Changing a minibinder against a bacterial HepT-like protein

The binder in this study covered a helical surface on a bacterial HepT-like domain-containing protein, where leucine, isoleucine and valine side chains lay among charged and polar ones. It was an 80-residue minibinder that faced the target with its second and third helices. All structures and all shifts in binding came from computation, with nothing measured in the lab.

The target sequence: MNDRFDEIPARIAQTLQLMQEMLRRLDSFESDIIPVLGKTADSVLIPVQILENAYTAVETLFLRISQAFENHLDSQRWHADLLEKMTLEVPGIRPQVLSTATYQRLAELMRFRHFKRYYFELDFDWRKTDFLVIVFRELVPLLKADLDRFGAALGSAIREKQENQESPDF

The starting binder: MLTEEEVREIFEEALDEFVEDLKKLIDSGSIDDFFEIYSGFVGLLKDFVKKNPGLPYLSPIMSEFIKKKLSKVIREIFLN

Each mutant was made from, and compared with, the best design so far, called the incumbent. Its changes were carried forward only if it took the incumbent's place.

1. F41W and K46E, both in the binder's helix 2, gave a large predicted loss. F41 had rested against target L37, while K46 had only grazed target V36. The mutant could not be placed reliably on the target, so crowding by the tryptophan and the reversed charge both remained possible causes.

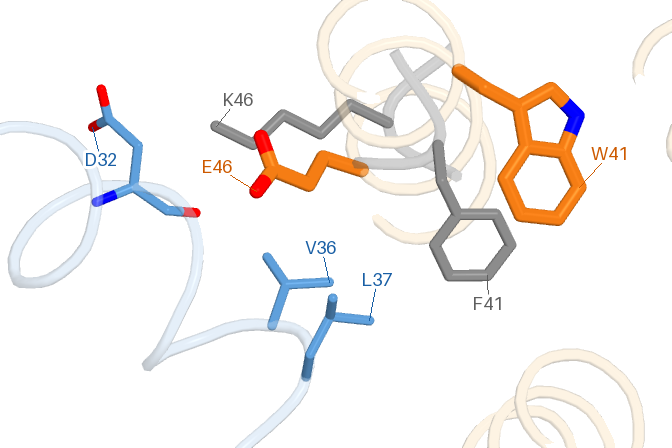
Binder changes F41W and K46E on the earlier design's pose, with old side chains in gray, new ones in orange and target D32, V36 and L37 in blue. Throughout, dashed lines are the polar contacts of just the one model drawn; some don't hold up in repeat predictions, and the text doesn't count them.

2. With F35I and S71R, predicted affinity fell sharply. In helix 2, F35 had nestled among target R25, S28, I33 and I46, and in helix 3, S71 had hydrogen-bonded to target D42. No dependable complex emerged, perhaps because isoleucine could not cover the same patch as a flat ring.

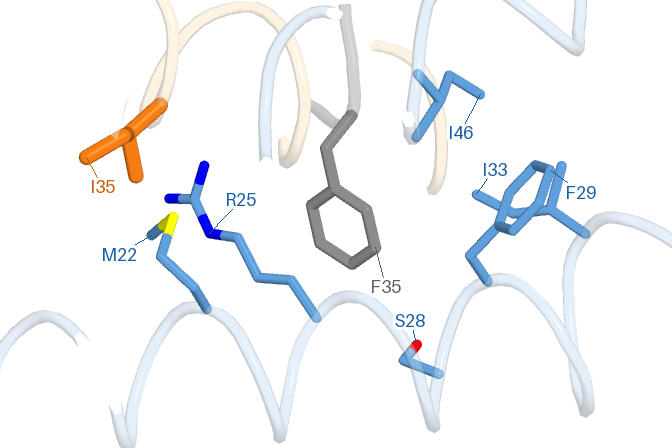
F35I laid onto the earlier pose, near target R25, S28, I33 and I46.

3. The mutant carrying F34A and K67E was predicted to bind far more weakly. F34, in helix 2, had touched target L45, I46, Q49, Y119 and F120, while K67, in helix 3, had hydrogen-bonded to the backbone of target L37. Removing either the ring or the amine could explain why the binder's position became uncertain.

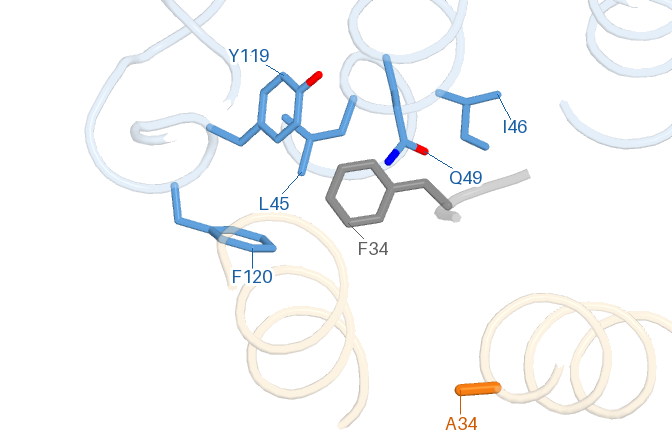
F34A laid onto the earlier pose, with target L45, I46, Q49, Y119 and F120.

4. D32N and S71K left predicted affinity about level, and the incumbent stayed. The lysine turned the hydrogen bond with target D42 into a salt bridge, while binder loop position 32 still only brushed target Q49. Binder K67 lost its contact with target T40, which may have offset any benefit.

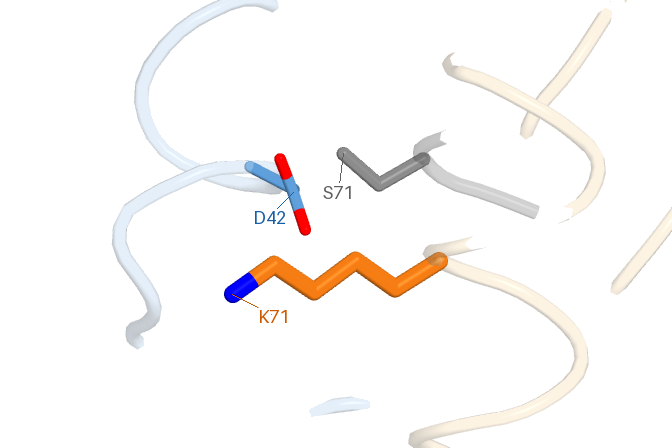
S71K beside target D42.

5. D33N and L55V, both in binder loops, brought a predicted gain and were kept. Asparagine gave up the aspartate's salt bridge to target R25, and position 55 had no lasting contact in either form. Binder K67 and I74 also stopped leaning on target T40 and F120, respectively, so the contacts did not explain the result.

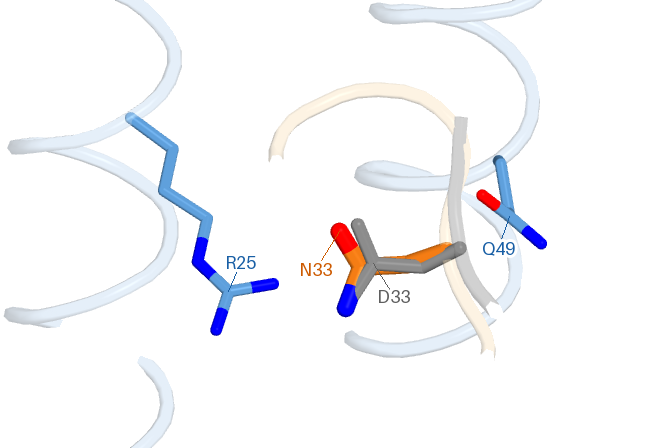
D33N with target R25 and Q49.

6. Predicted affinity fell with F34Y, G43K and R75K. The tyrosine held on to target L45, I46 and Q49 but lost F120, which binder position 75 still reached as a lysine. Position 43, in helix 2, stayed clear of the target, and binder F41 left target L37. No single change could be blamed.

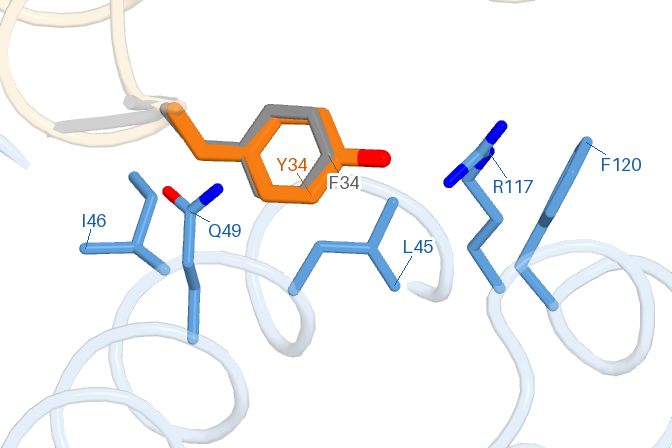
F34Y among target L45, I46, Q49, R117 and F120.

7. D32Y with F78Y produced a predicted loss. In helix 3, Y78 gained a hydrogen bond to target Q49 and settled against target F120, both of which the phenylalanine had only skimmed. In the loop, Y32 lost a faint contact with target Q49. The added contacts offered no explanation for the decline.

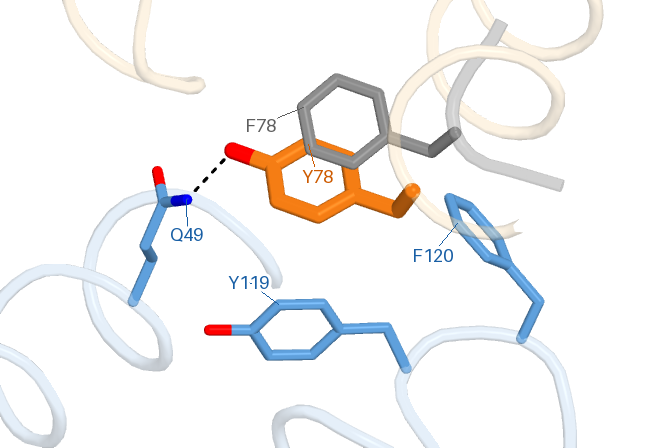
F78Y with target Q49, Y119 and F120.

8. Combining F34G and Y38F in helix 2 caused a large predicted loss. F34 had covered target L45, I46, Q49 and F120, and Y38 had lain against target L37 and I46. The mutant had no trustworthy pose. Glycine, which removes a whole side chain and tends to loosen helices, seemed the likelier cause.

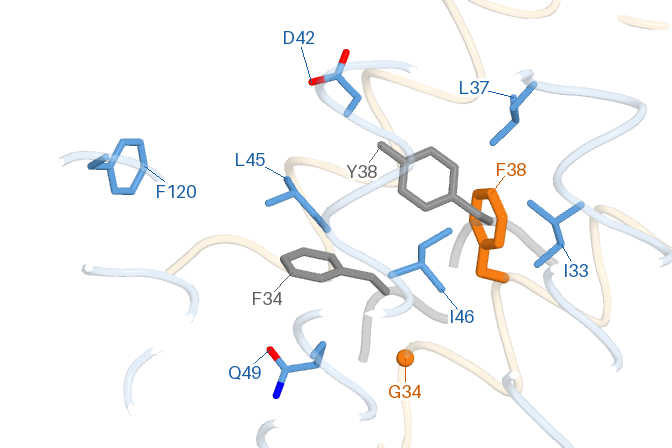
F34G and Y38F with target residues including L37, L45, I46 and Q49.

9. F41T and R75E sent predicted affinity steeply down. Binder F41 had contacted target L37, and R75, in helix 3, had contacted target F120. Threonine offers less nonpolar surface, and glutamate might have been repelled by target D42, but the modelled complex was too uncertain to tell.

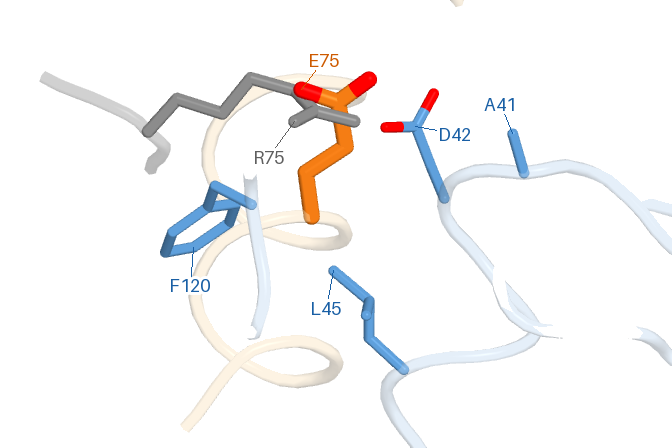
R75E laid onto the earlier pose, near target A41, D42, L45 and F120.

10. A large predicted loss followed F35W and V42D. F35 had fitted against target R25, S28, I33 and I46, and V42, further along helix 2, against target I33, V36 and L37. No convincing pose remained. Burying a charge among those nonpolar side chains was probably costly, and tryptophan may also have been too bulky.

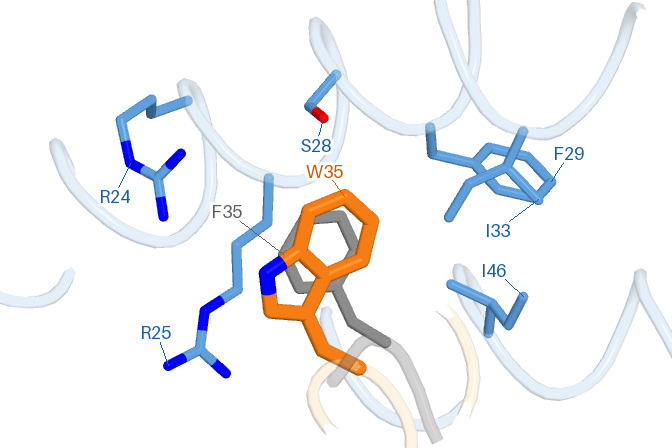
F35W laid onto the earlier pose, near target R25, S28, I33 and I46.

11. The mutant with N33S and S59I was predicted to bind more tightly and became the incumbent. The loop serine, like the asparagine, only grazed target R25 and Q49, and position 59 in helix 3 made no lasting contact. However, the binder shifted. Its Y38 gained contact with target I33 and D42, including a hydrogen bond to the latter's backbone, while its F34 and R75 left target F120 and its F41 left target L37. The benefit may have come from this new seating.

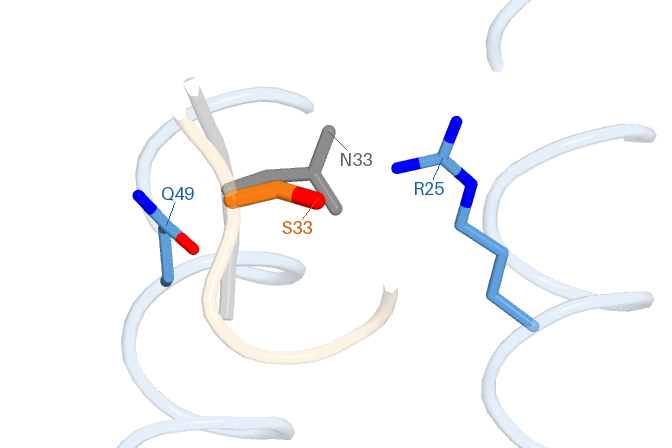
N33S with target R25 and Q49.

12. F35M and E36T lowered predicted affinity. Methionine kept target S28, I33 and I46 but traded R25 for F29, and the neighbouring threonine lost the glutamate's light touch on target R25. A salt bridge from binder K46 to target D32 also disappeared. A flexible nonpolar chain may have been only a partial substitute for the ring.

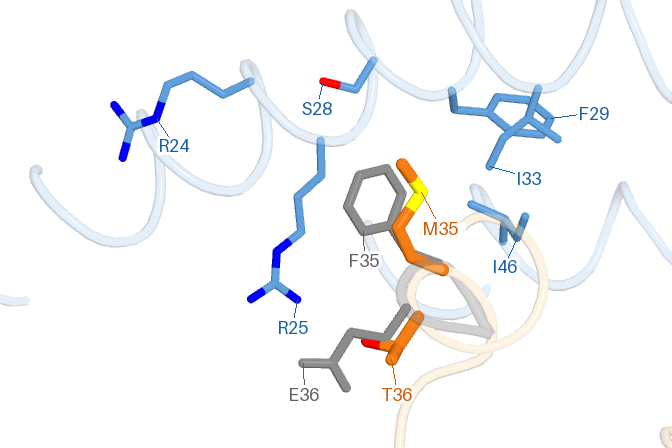
F35M and E36T near target R25, S28, F29, I33 and I46.

13. Together, S39A, I66L and K67E gave a predicted loss. Position 39 in helix 2 still brushed target I33, and position 66 in helix 3 still met target L37, but E67 lost the lysine's contact with that leucine. Binder Y38 came away from target I33 and D42. New contacts, including a salt bridge from binder R75 to target D42, apparently did not compensate.

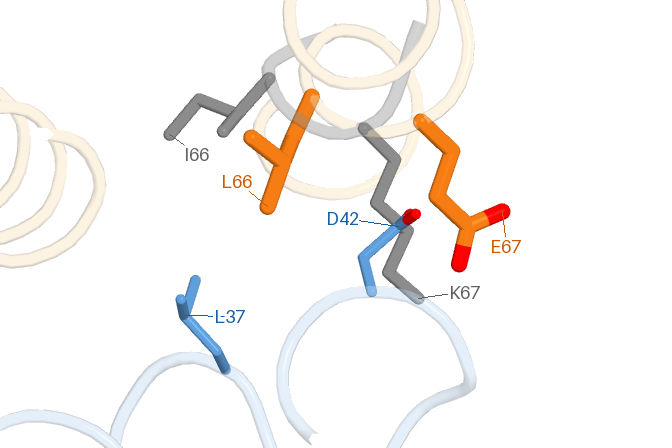
I66L and K67E with target L37 and D42, the old binder laid onto the new pose.

14. Predicted affinity rose with F34Y, S63A and F78Q, and all three were carried forward. Y34 preserved the contacts with target L45, I46 and Q49. In helix 3, A63 gave up a hydrogen bond to the backbone of target V36, and Q78 withdrew from target L45 as binder I74 came into contact with it. F34Y had also appeared in mutant 6, so its companions or the shifted pose may have made the difference.

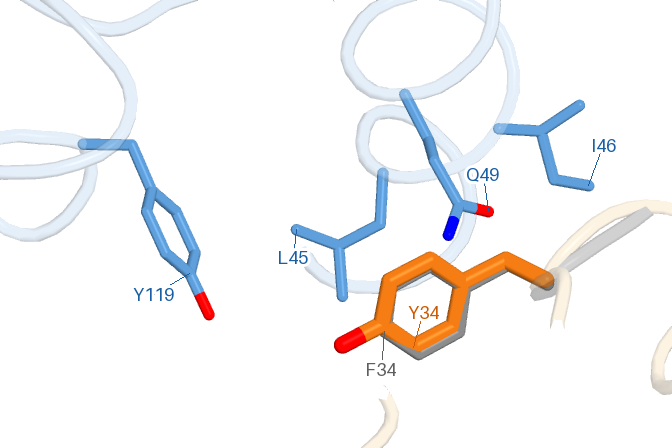
F34Y with target L45, I46, Q49 and Y119.

15. With F35Q, Y38K and K67I, the binder was predicted to bind much more weakly. F35 and Y38 had shared target I33 and I46, Y38 had hydrogen-bonded to the target backbone at D42 and S43, and K67 had done so at L37. The mutant found no reliable pose, plausibly because polar side chains had replaced two rings over a nonpolar patch.

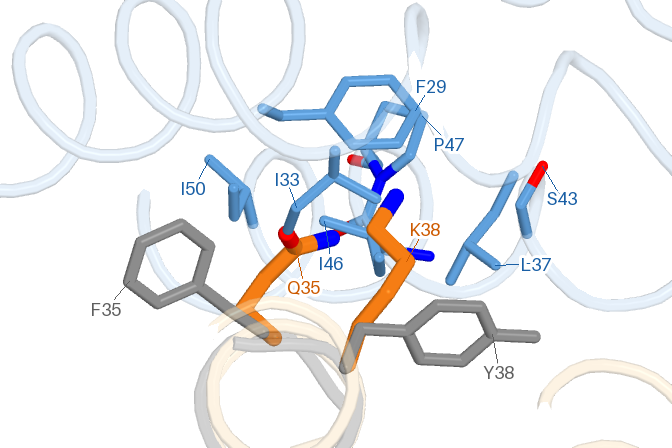
F35Q and Y38K laid onto the earlier pose, near target F29, I33, L37, S43 and I46.

16. Y34V and K46R led to a predicted loss. Valine still touched target L45 and I46 and kept the backbone hydrogen bond to target Q49, but no longer lay against that residue. Arginine, despite its positive charge, did not retain the lysine's salt bridge to target D32. Either difference could have mattered.

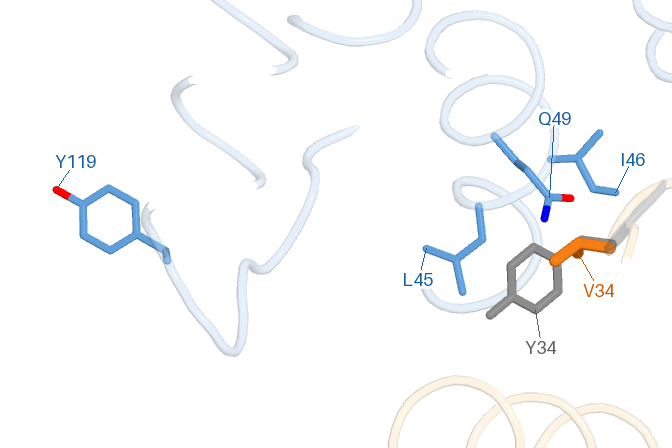
Y34V with target L45, I46, Q49 and Y119.

17. F35S with S39I made predicted affinity fall a long way. Serine only skimmed the patch that F35 had filled, and isoleucine added little, lightly touching target S28 and I33. Binder V42 also lost target I33, and binder K46 its salt bridge, suggesting that helix 2 had loosened its hold.

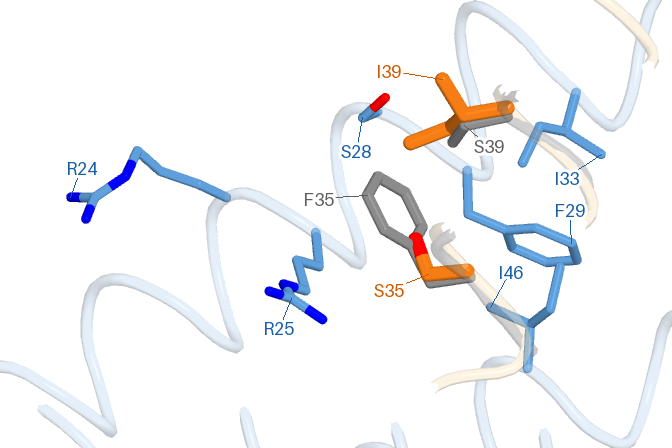
F35S and S39I near target R25, S28, I33 and I46.

18. E12R and Y38F yielded a predicted gain and were kept. Position 12, in helix 1, had no lasting target contact before or after. F38 still lay against target I33, L37, D42, S43 and I46, without the tyrosine's hydrogen bonds to the target backbone. The hydroxyl therefore seemed dispensable, though the gain could also have come from the charge reversal.

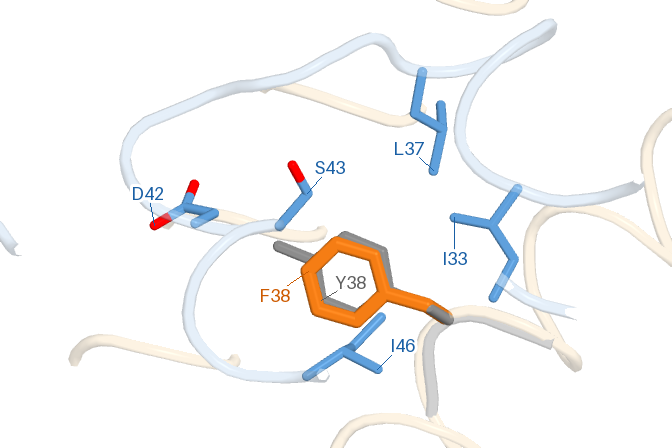
Y38F among target I33, L37, D42, S43 and I46.

Mutant 18 was the best design overall, with a confidently modelled interface and a large predicted gain over the start. It carried E12R, D33S, F34Y, Y38F, L55V, S59I, S63A and F78Q.

Its sequence: MLTEEEVREIFREALDEFVEDLKKLIDSGSIDSYFEIFSGFVGLLKDFVKKNPGVPYLIPIMAEFIKKKLSKVIREIQLN

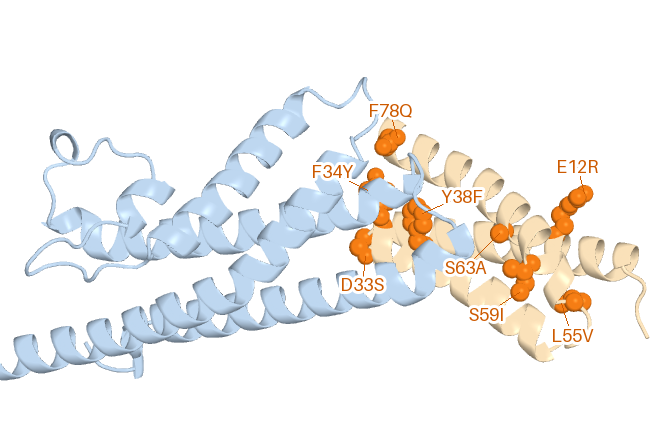
The whole final complex, with the target in pale blue, the binder in pale orange and side chains that differ from the start as orange spheres.

Because every mutant combined changes, the preferences of individual positions remained inferences. Above all, the predictions favored a nonpolar face on binder helix 2. That meant phenylalanine or tyrosine at 34 over target L45, I46 and Q49, phenylalanine at 35 against target R25, S28, I33 and I46, an aromatic ring at 38 spanning target I33, L37 and I46, and valine at 42 against target I33, V36 and L37.

Around this face, the favored binder had a small, neutral S33 hydrogen-bonded to target R25, K46 paired with target D32, I66 and K67 against target L37, and I74 against target D42 and L45. The predictions went against mutants that shrank binder position 34, replaced F35 or K67, or put a charge at 38 or 42. Extra hydrogen bonds and salt bridges did not reliably raise predicted affinity, whereas every predicted gain kept the three aromatic rings over the target's nonpolar patch.